Scientist: The target is an HTH merR-type domain-containing protein from Lentilactobacillus.

Target sequence: MGNPIGKFMDTDNLIFGIGQVSKITGVSSRSLRYWESQGYISTLKSDNEKQTSRQYNVQNLLKIFRIKHFQDEGYTLQGAVEQALKLQEQLPIVKHFMENQIQDIIIEEDRGIIDFGFVDDSKKQKILGIVDRNANSHFEIQDV

Starting minibinder sequence: DSALIRYLRSEGFTAEEIDRVLAYIVKIQYYFEMFLVSGGEKKEKAREKLDRTIEDLLELIEEVRGR

The two are predicted to dock like this:
């Protein structure tokens, strides 16, 4: 299991109401409604598409957090949205790589080893991430 | 209700405590994302917030289990 906490706390099915989202993110419900009206964020569509039953999933919340983060750094709302979109495009690449490539974590006396699996489909070499006691890290290629 | 919410309820978490757990979980995921994509001072700040949020979640869990 490469990321056991992430797997154990699979949040894909969590649904939040606008009051909960406002409380979690610190963004007012009025701002959230405005951001949605401008197309900056989205909500889950339901068969009952009434305005008062807005629902948010975790990915919606993360986008709200990203926009708020850039606003707090001094971006305009529109600039913050642009920065949040750029970040949103980068994160799935990182997430998919980590979820798929970490095969094992091995604890040795003086170091930790992250097994990233085979370099390619030939299965002749593995990539290992080595983390020493000082949290310095490097990669090693191991012939199999 | 999701499997996570049912599990927390079965472990004795109140509705308010479940809301706090869910908020912590989302914040942990957010700060981990920021840690992964940031460098320098921003990366270090994300790490600190991630660590603090994890500690807060663990403190809540211990509080509930100690009742």
């Amino acid at each position: 299991m490469g990321n056991p906490i992430g797997k154990f706390m699979d949040t894909d099915n969590l649904i939040f109401g606008i009051g909960q989202v406002s409380k979690i993110t610190g963004v007012s419900s009025r701002s959230l409604r405005y951001w949605e009206s401008q197309g900056y964020i989205s909500t889950l569509k339901s068969d009952n598409e009434k305005q008062t039953s807005r629902q948010y999933n975790v990915q919606n919340l993360l986008k709200i957090f990203r926009i708020k983060h850039f606003q707090d750094e001094g971006y305009t709302l529109q600039g913050a949205v642009e920065q949040a979109l750029k970040l949103q495009e980068q994160l799935p690449i990182v997430k998919h790589f980590m979820e798929n490539q970490i095969q094992d974590i091995i604890i040795e006396e003086d170091r930790g080893i992250i097994d990233f699996g085979f370099v390619d489909d030939s299965k002749k070499q593995k990539i290992l991430g080595i983390v020493d006691r000082n949290a310095n890290s490097h990669f090693e290629i191991q012939d199999v | 209700d999701s499997a996570l919410i049912r599990y927390l309820r079965s472990e004795g978490f109140t509705a308010e405590e479940i809301d706090r757990v869910l908020a912590y979980i989302v914040k942990i995921q957010y700060y981990f994302e920021m840690f992964l994509v940031s460098g320098g001072e921003k990366k270090e700040k994300a790490r600190e917030k991630l660590d603090r949020t994890i500690e807060d979640l663990l403190e809540l869990i211990e509080e509930v289990r100690g009742r």

Colleague: Every structure and effect here comes from a computed prediction of the interface, not from measurement.

Scientist: What happens with A23W and M34T in the binder's second helix? A23 rests against target I24, and M34 against target L87.

Colleague: Predicted affinity decreases sharply, and the mutant cannot be placed reliably on the target. Tryptophan may be too bulky for alanine's spot, or threonine too short and polar to cover L87. Either could be responsible.

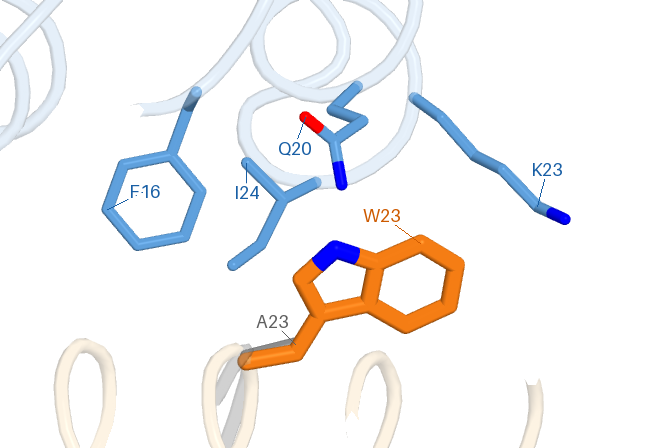
A23W is shown near target F16, Q20, K23 and I24, with the old side chain gray, the new one orange and target residues blue. Throughout, dashed lines are the polar contacts of just the one model drawn; the discussion ignores those that don't recur across predictions.

Scientist: And S38M with K42V? Loop residue S38 has no stable partner, while K42, in the third helix, forms a salt bridge with target E73.

Colleague: This mutant comes out ahead in the prediction and becomes the parent sequence. M38 reaches target L87, and V42 lies against target H69. The pose shifts, bringing binder I28 to target I102 and F116 and breaking binder Y30's hydrogen bond to H69. Added nonpolar contact may outweigh the lost polar bonds, though neither substitution is isolated.

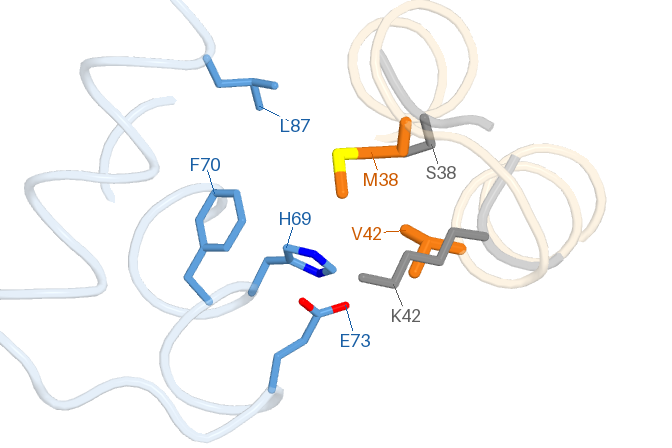
K42V and S38M are shown near target H69, F70, E73 and L87, with the old binder laid onto the new pose.

Scientist: What about L8T and R47L? L8, in the first helix, touches target I5. R47, in the third, hydrogen-bonds to target S137 and leans on F139.

Colleague: Predicted affinity is about the same, so the parent sequence stays. Neither new residue finds a steady partner. As the binder shifts, its L4 meets target L14 and its E33 meets target L62 and L91, which may compensate.

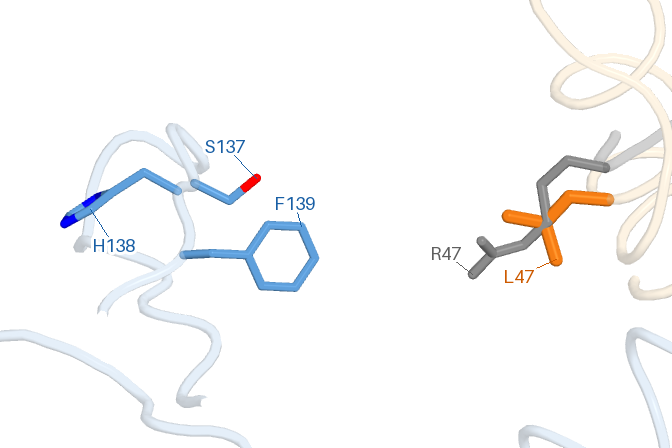
R47L is shown beside target S137, H138 and F139.

Scientist: Suppose R47A is paired with I28V, shortening the second-helix residue that touches target I102 and F116?

Colleague: The mutant ties in silico and is not kept. Both smaller side chains lose their partners, suggesting that those contacts contribute little.

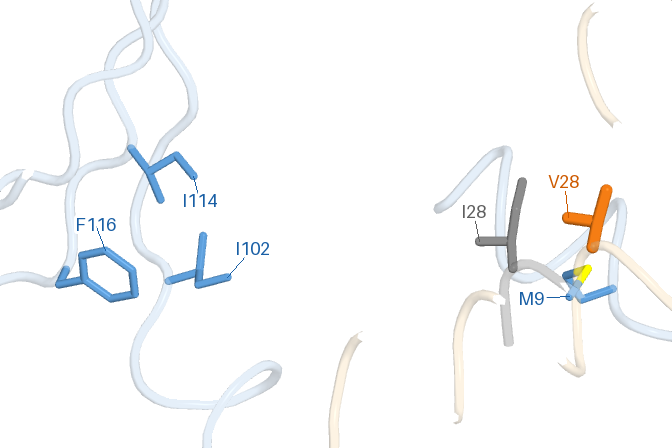
I28V is shown with target M9, I102, I114 and F116.

Scientist: How do L36F and L58N fare? L36, in the second helix, contacts target F97, and L58, in the third, sits among target I107, G112 and V131.

Colleague: They leave the prediction essentially unchanged, and the parent sequence stands. F36 meets target V94 instead, while N58 only grazes I107. Polar asparagine would ordinarily suit a greasy patch poorly, so that patch may matter little, unless F36 offsets the loss.

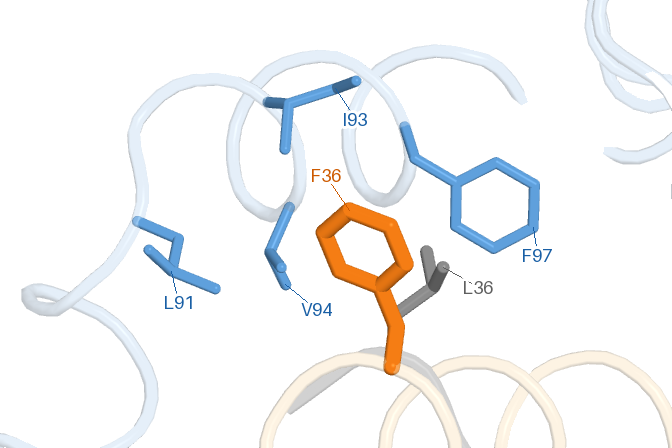
L36F is shown among target L91, I93, V94 and F97.

Scientist: What if two tyrosines change, Y7H and Y30I? Y7 touches target I5, and Y30, in the second helix, lies against target F65 and R66.

Colleague: That is computed to be strongly unfavorable, with no dependable placement for the binder. Isoleucine lacks the flat ring that can cover a phenylalanine and an arginine's long side chain, so Y30I is a plausible cause. Y7H could contribute too.

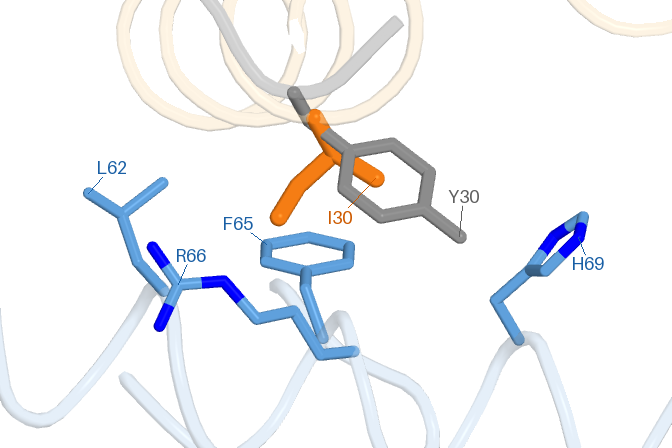
Y30I is shown with target L62, F65, R66 and H69.

Scientist: Take E33A with L50F. E33, in the second helix, forms a salt bridge with target R66 and touches M98. L50, in the third, contacts target F139.

Colleague: The mutant underperforms in silico and is dropped. A33 touches target F97, and F50 moves to target I114 and V131. Alanine cannot pair with R66, which may explain the decline, although the bulkier F50 might also disturb the fit.

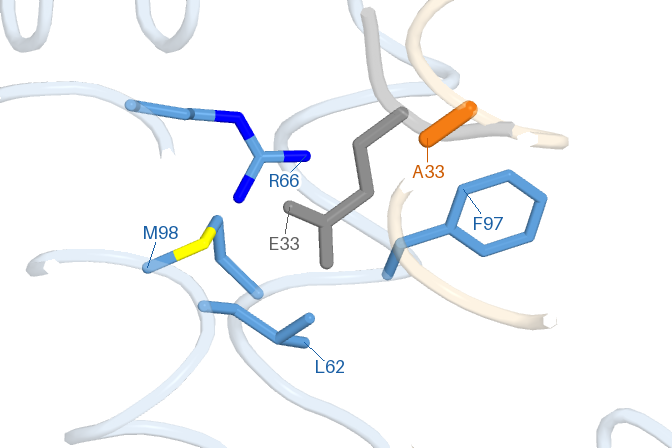
E33A is shown near target L62, R66, F97 and M98.

Scientist: And L22I with L57E? L22, in the second helix, contacts target L14 and F16, while L57, in the third, touches target I105.

Colleague: There is no appreciable computed change, so neither is retained. I22 keeps both partners in a shifted pose, as might be expected of a similarly sized hydrophobic residue. Charged E57 has no lasting contact, apparently at little cost.

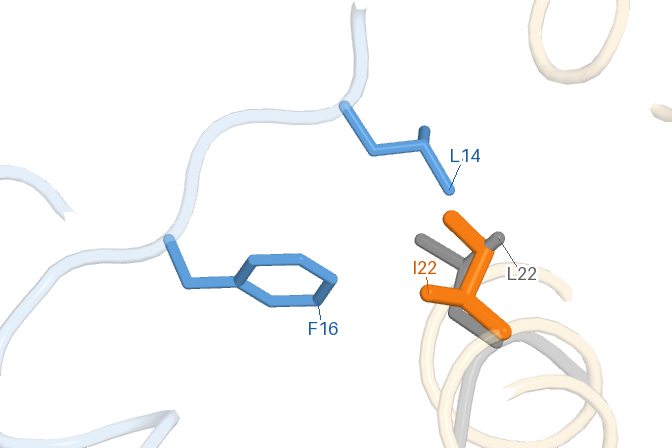
L22I is shown against target L14 and F16.

Scientist: What do F13Y and F32W do? Loop residue F13 only brushes target I5, but F32, in the second helix, is surrounded by target F97, F116, I127 and F139.

Colleague: The mutant comes out level with the parent sequence, which remains. The pose shifts, and neither new ring has a steady partner. The contacts do not explain why losing that aromatic cluster costs so little.

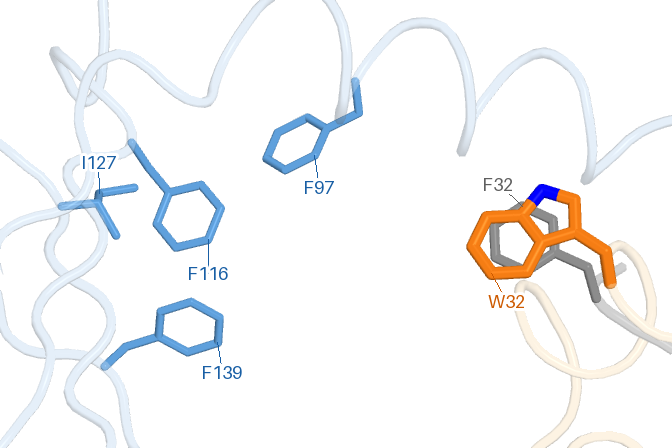
F32W is shown with target F97, F116, I127 and F139.

Scientist: How about R47I, at the arginine bonded to target S137, with R65A? R65, in the third helix, skims target M1, N3 and I107.

Colleague: Predicted affinity holds steady, and the parent sequence is unchanged. The binder moves, and both new residues lack stable contacts. With leucine, alanine and isoleucine all tolerated at binder position 47, its hydrogen bonds look dispensable.

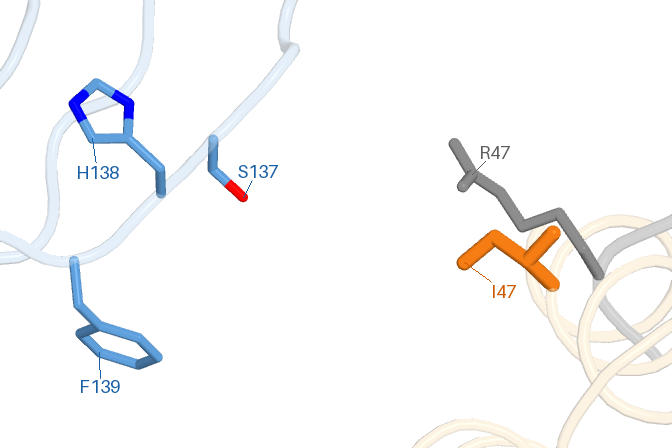
R47I is shown beside target S137, H138 and F139.

Scientist: What comes of I5T and D19L? Binder I5, in the first helix, contacts target L14, and D19, in the second, lightly touches target Q20.

Colleague: This one comes out behind in the prediction and is discarded. The pose shifts, and L19 settles against Q20, but T5 loses L14. Threonine is smaller and more polar than isoleucine, so weaker hydrophobic contact is a likely cause, though D19L may share the blame.

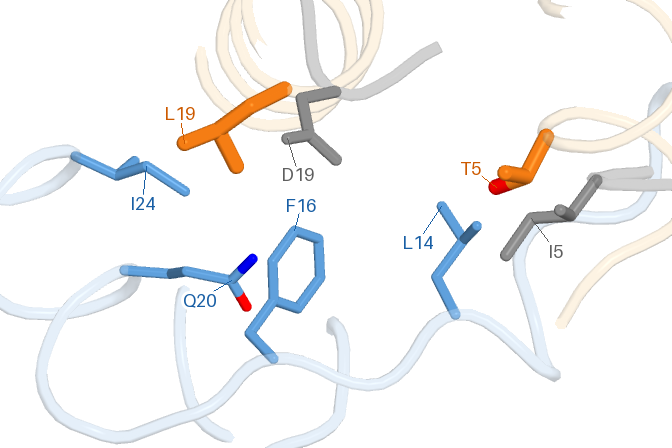
D19L and I5T are shown with target L14, F16, Q20 and I24.

Scientist: And I54S with L57Y, both in the third helix? I54 contacts target I114 and V131, and L57 touches target I105.

Colleague: The computed result is a draw, so the parent sequence continues. S54 has no regular partner, and Y57 reaches target I5. This helix again gives up hydrophobic contacts without an evident penalty, suggesting that they are not the main anchor.

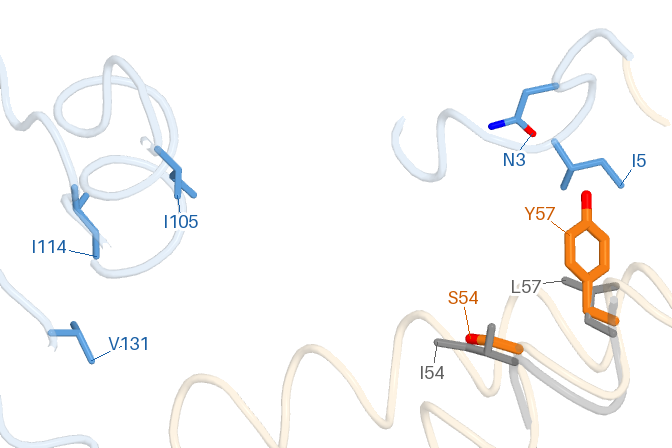
L57Y and I54S are shown with target N3, I5, I105, I114 and V131.

Scientist: What about A3P and E62L? A3, near the binder's start, grazes target D10. E62, in the third helix, makes a salt bridge with target R133.

Colleague: The pair is computed to be neutral and is not adopted. P3 touches target F8, and L62 lies along R133 without a charge pair. Proline is often tolerated in a helix's first turn, and the salt bridge may add little.

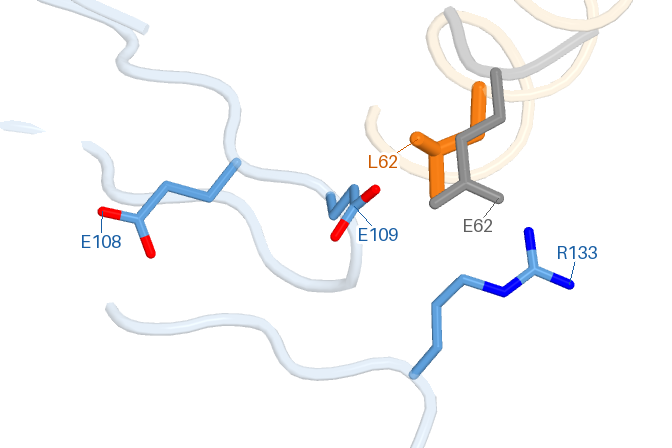
E62L is shown near target E108, E109 and R133.

Scientist: Suppose E62K reverses that charge, alongside D51G, which removes a third-helix hydrogen bond to target S137?

Colleague: Predicted affinity hardly moves, and the parent sequence stays. G51 just brushes target V131, and K62 puts a positive charge near R133. Since both leucine and lysine are tolerated there, that charge pairing seems unimportant.

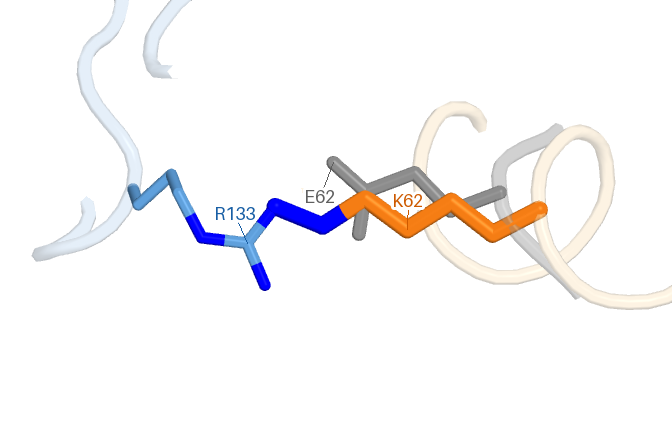
E62K is shown beside target R133.

Scientist: How do R9K and I25A fare? R9, in the first helix, has no steady partner, and I25, in the second, contacts target I105.

Colleague: The mutant outperforms in silico and becomes the parent sequence. K9 still has no partner, but A25 meets target M9. The pose shifts: binder L8 and F13 gain target F8, while binder I28 leaves target I102 and F116. The small alanine may make room for the target's N-terminal segment, although its effect is not separated from R9K's.

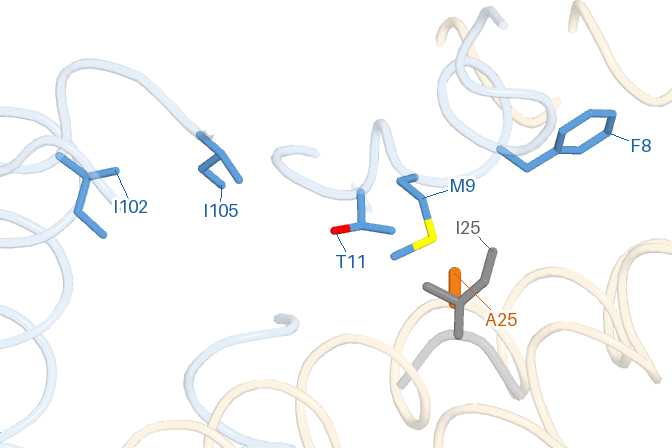
I25A is shown with target F8, M9, T11, I102 and I105.

Scientist: From there, what about F13N and I28L? F13 now contacts target F8, and I28 touches target M9.

Colleague: Predicted affinity decreases steeply, so both are rejected. Neither new residue holds its contact, the pose moves, and binder Y7 and L8 also lose target F8. Removing F13's ring may unravel that hydrophobic cluster, or leucine may fit M9 poorly. F13Y and I28V were tolerated, but with different side chains and an earlier pose.

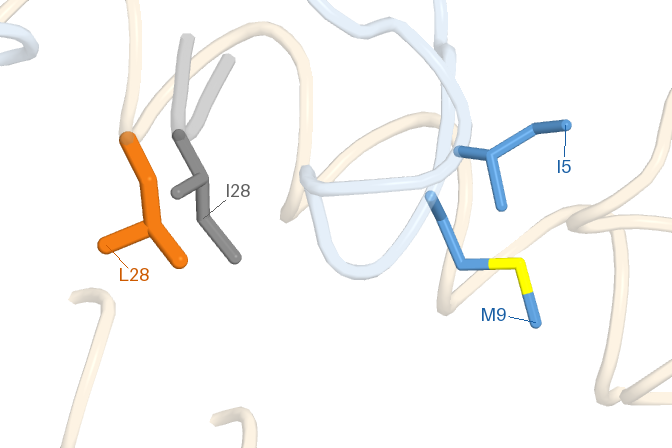
I28L is shown near target I5 and M9.

Scientist: And A3I with E33D? A3 grazes target D10, while E33 pairs with target R66 and touches L91.

Colleague: The prediction is much the same, and the parent sequence is retained. I3 still only brushes D10. D33 keeps R66 and L91 and adds a salt bridge to target K95. Together with the decline for the E33A mutant, this suggests that negative charge matters more than length here.

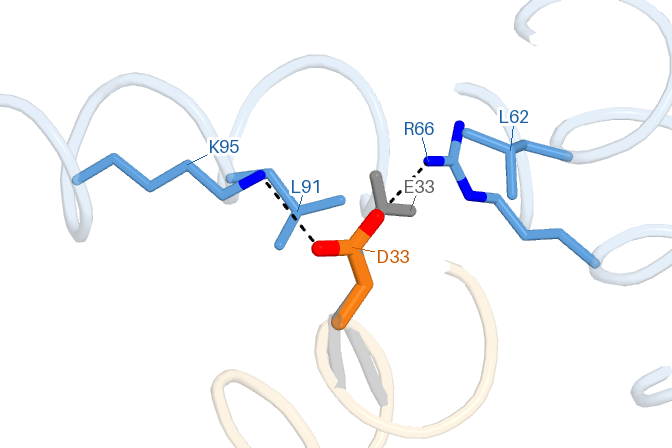
E33D is shown with target L62, R66, L91 and K95.

Scientist: Which design is best overall?

Colleague: The one carrying R9K, I25A, S38M and K42V. It comes out far ahead of the start in the prediction, with a confidently modelled interface.

Final sequence: DSALIRYLKSEGFTAEEIDRVLAYAVKIQYYFEMFLVMGGEVKEKAREKLDRTIEDLLELIEEVRGR

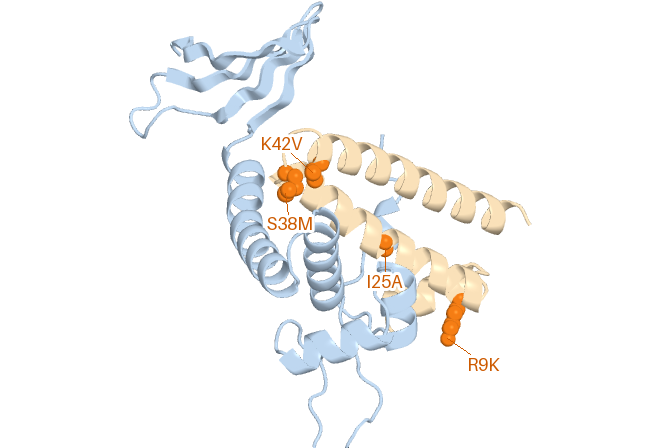
The final complex is shown with the target pale blue, the binder pale orange and side chains that differ from the start as orange spheres.

Scientist: So what does this target want from a binder?

Colleague: The predictions favor a largely hydrophobic interface built around the binder's second helix. Binder I5, L22 and V26 cover the patch formed by target L14, F16, L61 and F65, with isoleucine also tolerated at 22. Small alanines sit at 23 and 25, against target I24 and M9. Aromatic Y30 meets target F65 and R66, and an acid at 33 pairs with R66. Nonpolar M34, V37, M38 and V42 cover target H69, L87 and L91.

They also favor enclosing target F8 with nonpolar and aromatic side chains, including binder Y7, L8 and F13, with I28 beside target M9. Polar contacts from binder positions 47, 51 and 62 appear optional. Because the substitutions come in pairs, the warnings are tentative, but the predictions argue against bulk at 23, small polar residues at 5, 13 or 34, and losing the ring at 30 or the negative charge at 33.